Scientist: The target is an HDOD domain-containing protein from Shewanella: MANYTLSAKSITDATQSAQFDLLIKNVPVPEIREILKHDDPINELYRLVRNDAALAALFLRVANSASLPVVKHFDDLKRAITKLGTLRSVNLIITYMLRQLLPSSAYDVSTQLIDYSIDTAIALDSIQRKPSSYITGISLFGGAMLVAGYADHMGINVTIGECTALNLELLPVFIRHWSFPEETLQAIELYLANEHSSIALAISAVAHKHRLSPFPGVDSSLPERQIIEVVSCINANLFF

The starting design is a 79-residue minibinder: MEERRKSREENLYFIRYLMREGLSPSLREVFREFNVPEGIERMSDEKLEELANELARFIMRGENSPEDLRRILERFFGR

A model of the two together, with the target as the first chain:
């Protein structure tokens, strides 16, 4: 029987091995974010989205342009991307591609982690409304995603609780590995030092909504009223 | 900054788009098993928005299983 430990140290050491292939090495997060700096970002986003009918449907819905004629799908999609704007379009594409980070062999755990990540992004975006809020929020269960990916590579079954228990310890490892914005790394460092109340509130709201108790990173000093207000924002699904 | 709530027509368009071309053929057939085209005409605005949101989350989670889609639709069209 293998004597490995499912621990933050073991997973961190594994990510430093040249022989370990983590889930997201080929996910084009930096390339997608670089579109924000291109001369014609709307057209480049259109090219990414147009060949994926499900992703195109999400864009049409998120941009509140569902009344557009189906026959003119491509024209409708460029309008949706233009209306949504380049930042939100990049965030939506990255969120949609997060599913590629998670193992199909642990589908139930992967589905829950995606739900938590989306809810955290909505929560943080509703609280502080900075350009980095959504992408920072989407990253906040990344440590748990590393656990799921590591376990899959090792042929180990894991529970959602085992993944989330190690989330905070692994979060800096995840953020650096996947080339998230420097502002996201800085926000997460403040949160881990107990100096980022908006992230603490977002995490507490997600834990409350999903009945994750005990959950690492919940701030028990936050007023329940405040938490419930953020949960209401998540449940309204205003982003979608 | 507040985002606008989707109207009934926007939610209908999204659901109809998924039924006609936004999902794989096997997923689209599940909508017919539940008589969704007829059923959404009778739904309240609130329930229709709930359904559209669940379908958007289904897509965002990368779900591609007819059984998972049946679970969603059962919540809205089951007895």
């Amino acid at each position: 029987m293998a004597n490995y430990t499912l621990s933050a140290k073991s997973i961190t050491d594994a990510t430093q091995s040249a022989q370990f292939d983590l889930l997201i090495k080929n996910v084009p997060v930096p390339e997608i974010r670089e579109i924000l700096k291109h001369d014609d970002p709307i057209n480049e986003l259109y090219r990414l989205v147009r060949n994926d009918a499900a992703l195109a449907a999400l864009f049409l819905r998120v941009a509140n342009s569902a009344s557009l004629p189906v026959v003119k799908h491509f024209d409708d999609l460029k309008r949706a991307i233009t209306k949504l704007g380049t930042l939100r379009s990049v965030n939506l594409i990255i969120t949609y591609m997060l599913r590629q980070l998670l193992p199909s062999s642990a589908y139930d755990v992967s589905t829950q982690l995606i739900d938590y990540s989306i809810d955290t992004a909505i929560a943080l975006d509703s609280i502080q409304r900075k350009p980095s809020s959504y992408i920072t929020g989407i990253s906040l269960f990344g440590g748990a995603m590393l656990v799921a990916g590591y376990a899959d590579h090792m042929g180990i079954n894991v529970t959602i609780g085992e993944c989330t228990a190690l989330n905070l310890e692994l979060l800096p490892v995840f953020i650096r590995h996947w080339s998230f914005p420097e502002e996201t790394l800085q926000a997460i460092e403040l949160y881990l030092a107990n100096e980022h109340s908006s992230i603490a509130l977002a995490i507490s709201a997600v834990a409350h909504k999903h009945r994750l108790s005990p959950f690492p990173g919940v701030d028990s000093s936050l007023p329940e009223r405040q938490i419930i207000e953020v949960v209401s924002c998540i449940n309204a699904n205003l982003f979608f | 900054m507040e985002e606008r709530r989707k109207s009934r027509e926007e939610n209908l368009y999204f659901i109809r788009y998924l039924m006609r071309e936004g999902l794989s053929p096997s997923l689209r057939e599940v909508f017919r098993e539940f008589n969704v085209p007829e059923g959404i005409e009778r739904m309240s605005d609130e329930k229709l928005e709930e359904l559209a949101n669940e379908l958007a989350r289904f897509i965002m989670r990368g779900e591609n299983s007819p059984e998972d889609l049946r679970r969603i639709l059962e919540r809205f069209f089951g007895r």

Where do they meet?

Colleague: On a largely helical surface. The binder's first helix lies against target Ala57, Arg61, Asn64 and Val70. Its fourth helix and the following loop reach from target Ala54, Leu58 and Tyr96 to Tyr107, Asp115, Asp119 and Phe240. Every structure and outcome here is computed, and none is measured.

Scientist: Binder Ile59, in the fourth helix, rests against target Ala54, Leu58 and Tyr96. How would a candidate with Ile59 to Tyr fare?

Colleague: Likely far worse than the starting design. No reliable bound arrangement emerges, perhaps because the ring is too bulky for that hydrophobic spot.

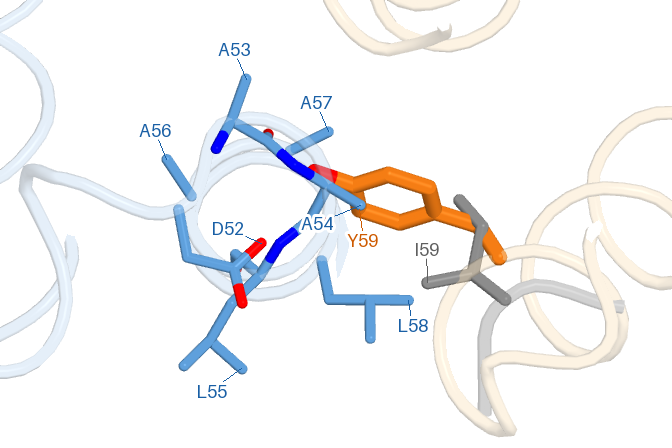
Ile59 to Tyr, with the old side chain gray, the new one orange, and target residues including Ala54 and Leu58 blue. Dashes in these pictures mark polar contacts in a single prediction; some don't hold up in repeat predictions, and the text doesn't count them.

Scientist: Binder Phe14, in the first helix, lies against target Ala57 and Arg61. What's the likely effect of Phe14 to Ala?

Colleague: A large predicted loss in binding, with no dependable placement on the target. A methyl group probably cannot cover the surface the ring does.

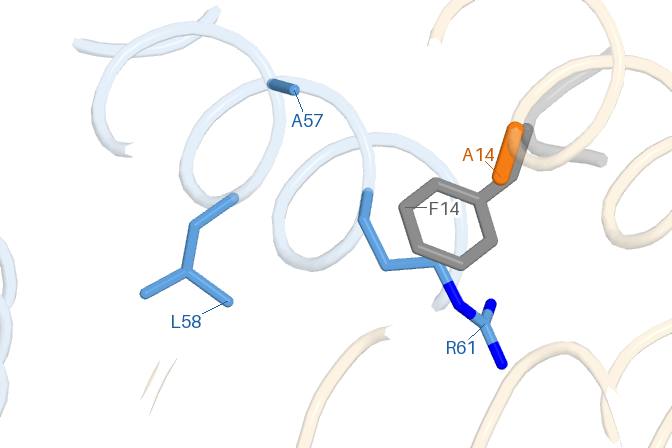
Phe14 to Ala, near target Ala57, Leu58 and Arg61.

Scientist: Back at binder Ile59, beside target Ala54, Leu58 and Tyr96, is Ile59 to Trp likely to strengthen binding?

Colleague: No, it is predicted to weaken it greatly, leaving the complex uncertain. Tryptophan is hydrophobic too, so size and shape seem to matter.

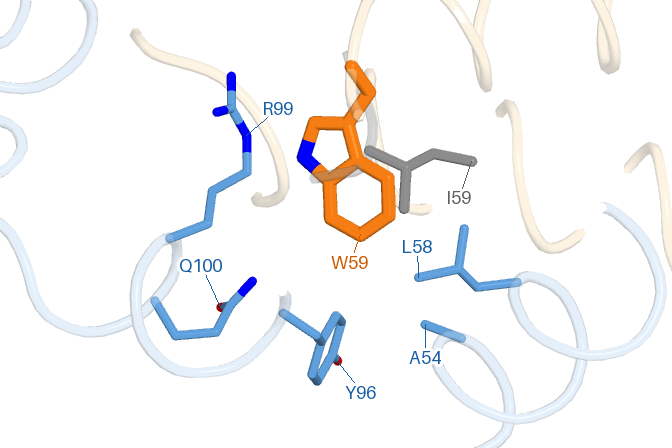
Ile59 to Trp, near target Ala54, Leu58 and Tyr96.

Scientist: With Ile59 to Lys in that same patch, would binding suffer?

Colleague: Yes, severely in the predictions, again without a trustworthy arrangement. Lysine is slimmer than the rings, but burying its charge is probably costly.

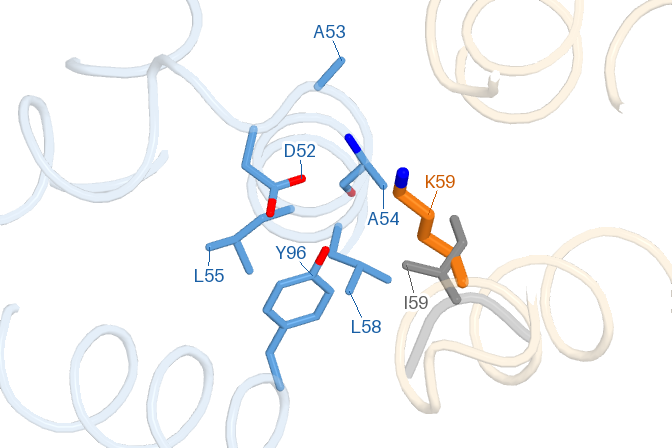
Ile59 to Lys, near target Ala54, Leu58 and Tyr96.

Scientist: Binder Gly22, in the first helix, only grazes target Ala53 and Ala54. Does Gly22 to Ile make the binder stick better?

Colleague: No, predicted binding stays roughly where it was. Isoleucine settles against both alanines, but the binder shifts. Its Met60 trades target Ile118 for Arg99, and its Arg57 loses a salt bridge to target Asp119. Gains and losses may cancel.

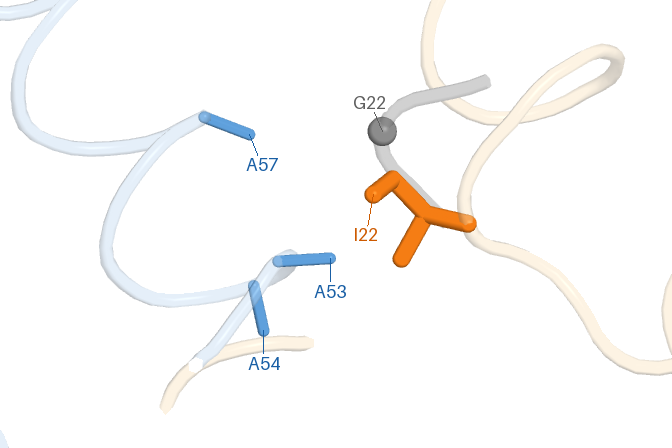
Gly22 to Ile, near target Ala53, Ala54 and Ala57.

Scientist: Binder Glu3, in the opening loop, pairs with target Arg88 and touches Leu238. How does Glu3 to Phe affect the favourability of binding?

Colleague: It is essentially unaffected in the predictions. The ring only brushes target Leu238 and the salt bridge disappears, suggesting that this charge pair contributes little.

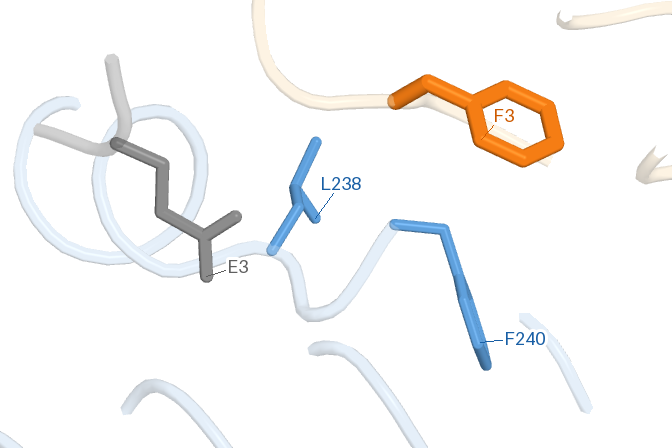
Glu3 to Phe, near target Leu238 and Phe240.

Scientist: Next door, binder Arg4 touches target Asn64 and sits near the similarly charged Lys83. How would Arg4 to Tyr fare?

Colleague: Likely on par with the starting design, still the best design so far. Tyrosine meets target Asn237, while binder Glu3 loses its salt bridge. Any relief from repulsion seems small or offset.

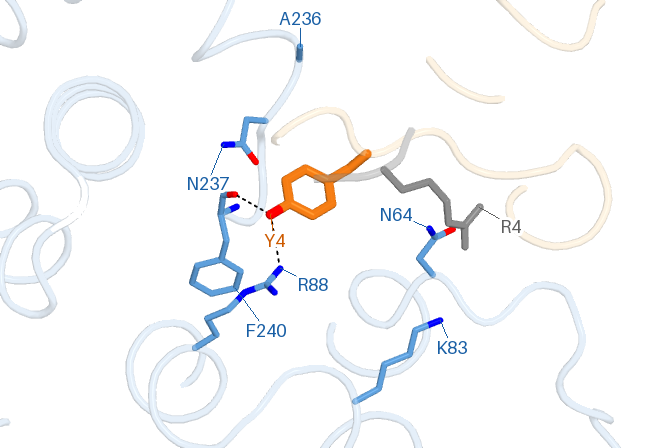
Arg4 to Tyr, near target Asn64, Lys83 and Asn237.

Scientist: Binder Tyr13, in the first helix, leans on target Val70. What's the likely effect of Tyr13 to Phe?

Colleague: A predicted gain in binding, so this replacement is carried forward. The ring now contacts target Leu60 and Val71. Without the hydroxyl, it probably sits more comfortably among these nonpolar side chains.

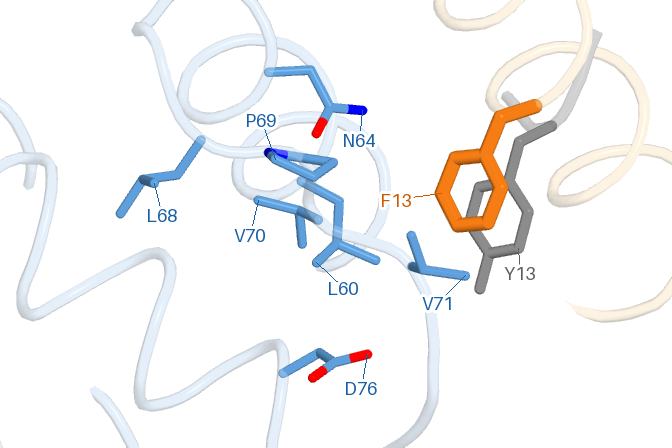
Tyr13 to Phe, near target Leu60, Val70 and Val71.

Scientist: Binder Lys6, in the opening loop, lies against target Arg61 despite their like charges, and touches Phe240, hydrogen bonding to its backbone. Is Lys6 to Asn likely to strengthen binding?

Colleague: No, it is expected to weaken it relative to the Phe13 design. Asparagine bonds to the backbone of target Asn64 and touches Ser65, but both it and binder Met60 are out of contact with target Phe240, which may explain the loss.

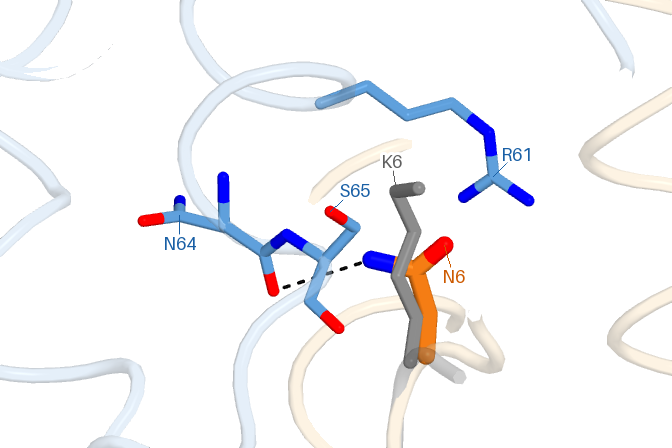
Lys6 to Asn, near target Arg61, Asn64 and Ser65.

Scientist: Binder Arg57, in the fourth helix, forms salt bridges with target Asp115 and Asp119, near Lys209. Would binding suffer with Arg57 to Tyr?

Colleague: Yes, predicted binding falls sharply, and the binder has no convincing placement. A neutral ring presumably cannot replace a positive charge facing those aspartates.

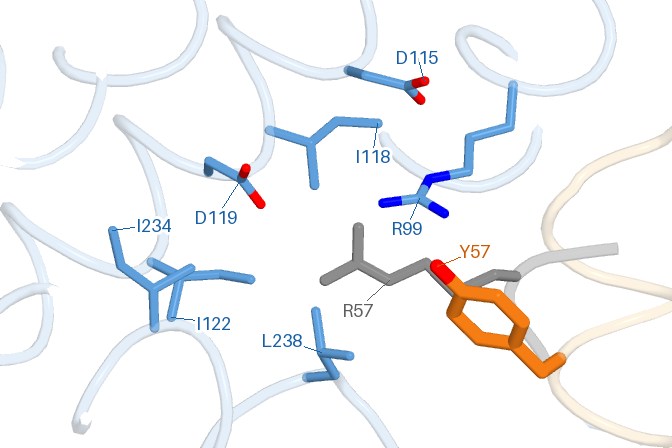
Arg57 to Tyr, near target Asp115, Ile118 and Asp119.

Scientist: The binder's own Arg61, in the loop after that helix, touches target Thr111 and pairs with Asp115. Does Arg61 to Ile make it stick better?

Colleague: Yes, predicted binding improves greatly, and Ile61 joins Phe13 in the best design so far. It nestles among target Leu102, Ser104, Tyr107, Ser110 and Thr111. The backbones of binder Ile59, Ile61 and Gly62 hydrogen bond to target Arg99, and binder Phe58 meets target Tyr107. This closer fit apparently outweighs the lost salt bridge.

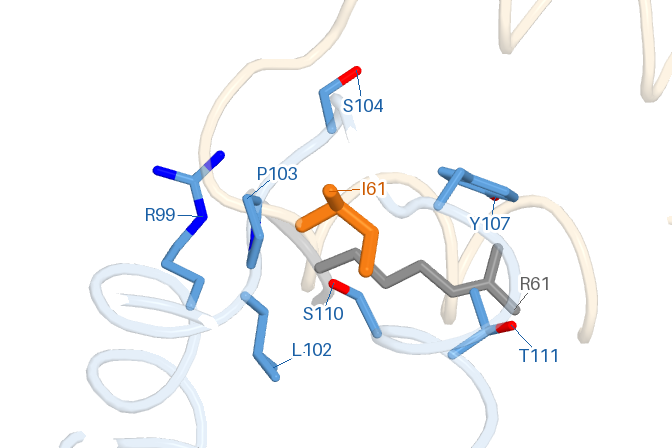
Arg61 to Ile, near target Arg99, Leu102, Tyr107 and Thr111.

Scientist: Binder Ala56, in the fourth helix, touches target Phe240. How does Ala56 to Glu affect the favourability of binding?

Colleague: It is computed to stay about the same, so alanine remains. Glutamate keeps that contact, reaches target Leu58 and pairs with target Arg61. However, binder Ile61 loses its backbone bond to target Arg99, one of several changes that may offset the gain.

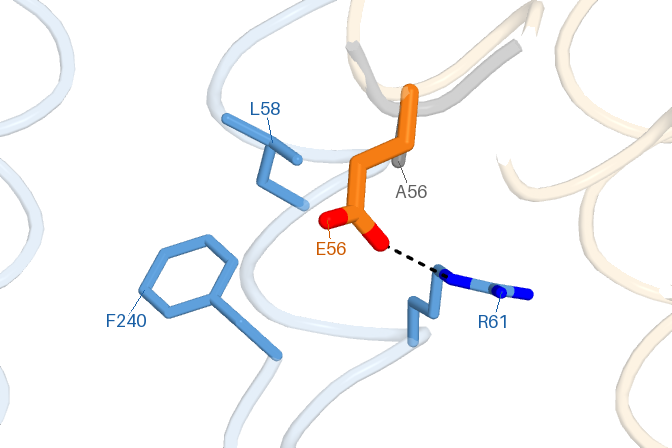
Ala56 to Glu, near target Leu58, Arg61 and Phe240.

Scientist: Binder Phe13 now rests on target Leu60. How would a candidate with Phe13 to Ser fare?

Colleague: Likely far worse than the best design so far, with no reliable complex. Small, polar serine probably leaves that hydrophobic surface uncovered.

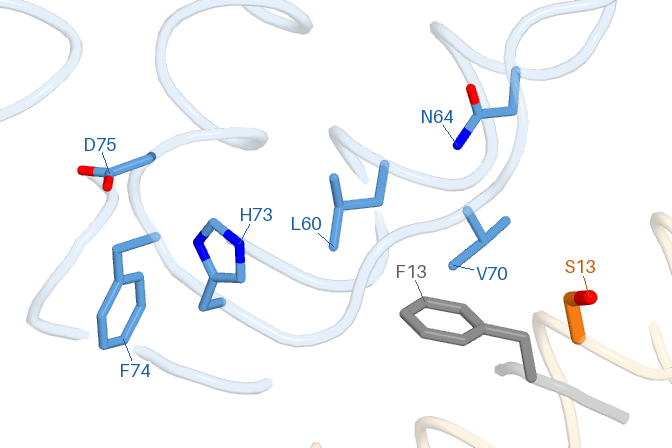
Phe13 to Ser, near target Leu60, Asn64 and Val70.

Scientist: And what's the likely effect of Phe13 to Arg, replacing the same ring on target Leu60?

Colleague: No real change in predicted binding, and Phe13 stays. Arginine only skims target Ala66, Ser67 and Leu68, so the contacts don't explain the tolerance. Its long side chain may supply bulk that serine lacks.

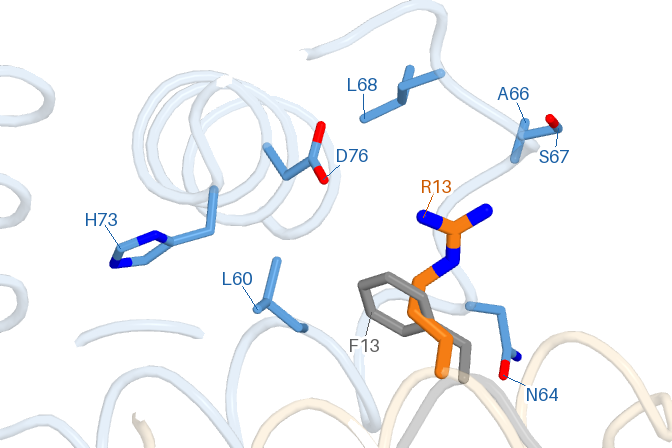
Phe13 to Arg, near target Leu60, Ala66, Ser67 and Leu68.

Scientist: Binder Phe58, in the fourth helix, sits against target Tyr107. Is Phe58 to Gln likely to strengthen binding?

Colleague: No, it is predicted to weaken it greatly. Glutamine still touches Tyr107 and even hydrogen bonds to it, but binder Asn64 and Asp68 lose their bonds to target Arg99 and Ser104, respectively. The ring may hold this region in position.

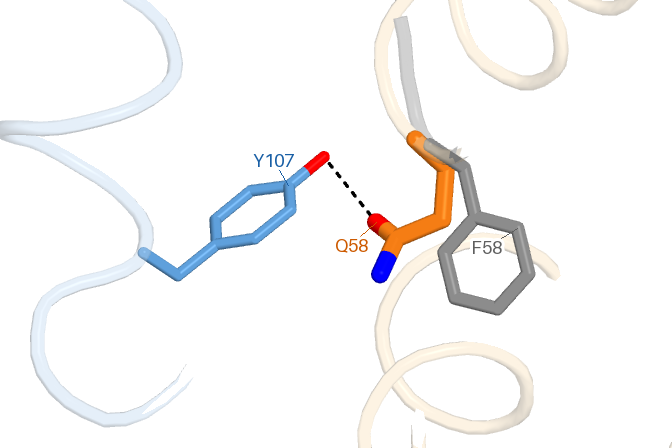
Phe58 to Gln, near target Tyr107.

Scientist: Binder Ser65, a loop residue, just reaches target Ser104. Would binding suffer with Ser65 to Tyr?

Colleague: No, it is expected to hold steady, and serine stays. Tyrosine makes fuller contact with Ser104, but binder Asp68 loses its hydrogen bond to that residue, plausibly an even trade.

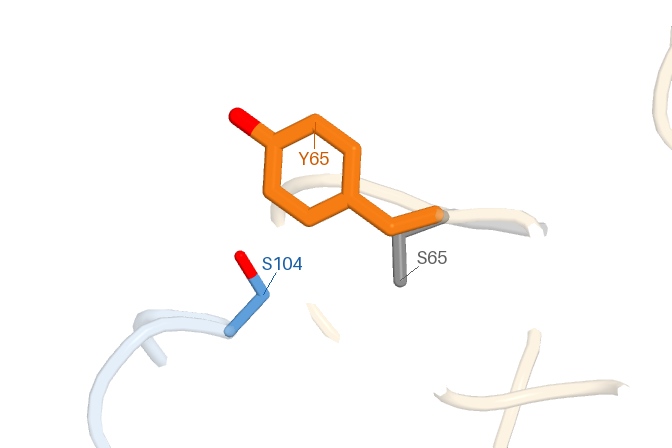
Ser65 to Tyr, near target Ser104.

Scientist: In the same loop, binder Asn64 hydrogen bonds to target Arg99. Does Asn64 to Arg make the binder stick better?

Colleague: Yes, predicted binding improves, and the replacement is kept. Arginine hydrogen bonds to target Tyr96. That longer reach may compensate for placing a positive charge near target Arg99.

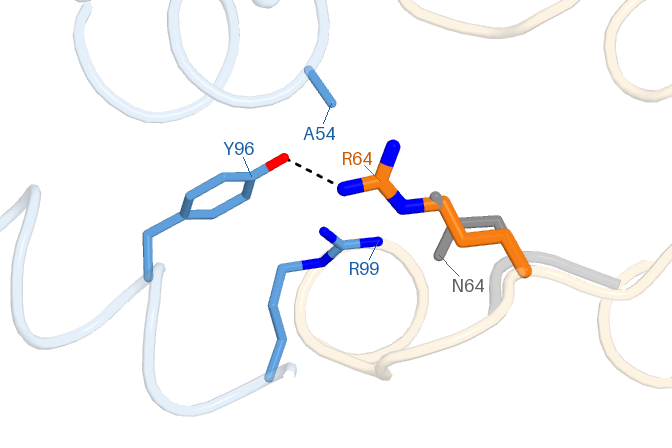
Asn64 to Arg, near target Ala54, Tyr96 and Arg99.

Scientist: Which candidate is best overall?

Colleague: The one combining Tyr13 to Phe, Arg61 to Ile and Asn64 to Arg. Its interface is confidently modelled, and it is predicted to bind far better than the starting design.

Its sequence is: MEERRKSREENLFFIRYLMREGLSPSLREVFREFNVPEGIERMSDEKLEELANELARFIMIGERSPEDLRRILERFFGR

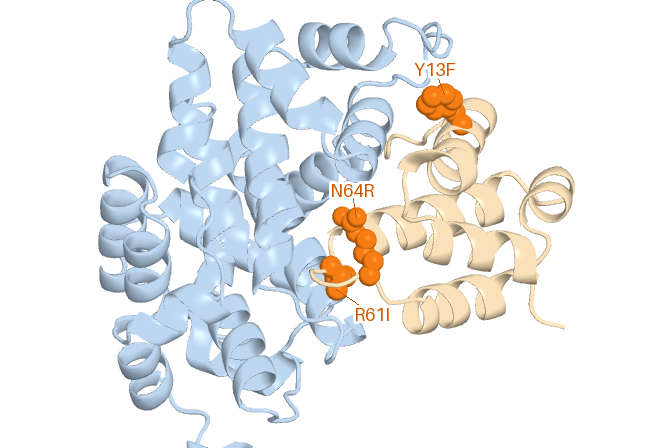
The final complex, with the target pale blue, the binder pale orange, and side chains that differ from the start as orange spheres.

Scientist: So what does this target want from a binder?

Colleague: On the binder's first helix, the predictions favor Phe14 against target Ala57 and Arg61, and Phe13 against target Leu60, although arginine is tolerated at 13. On the fourth helix, they favor positive Arg57 facing target Asp115, aromatic Phe58 on target Tyr107, and compact, hydrophobic Ile59 by target Ala54. In the loops, they favor Lys6 over asparagine, hydrophobic Ile61 near target Leu102 with backbone bonds to target Arg99, and Arg64 reaching target Tyr96.

They disfavor small side chains at binder positions 13 and 14, tyrosine at 57, glutamine at 58, and large rings or lysine at 59. The replacements at 3, 4, 22, 56 and 65 make little predicted difference, so a new contact is best judged together with whatever is lost elsewhere.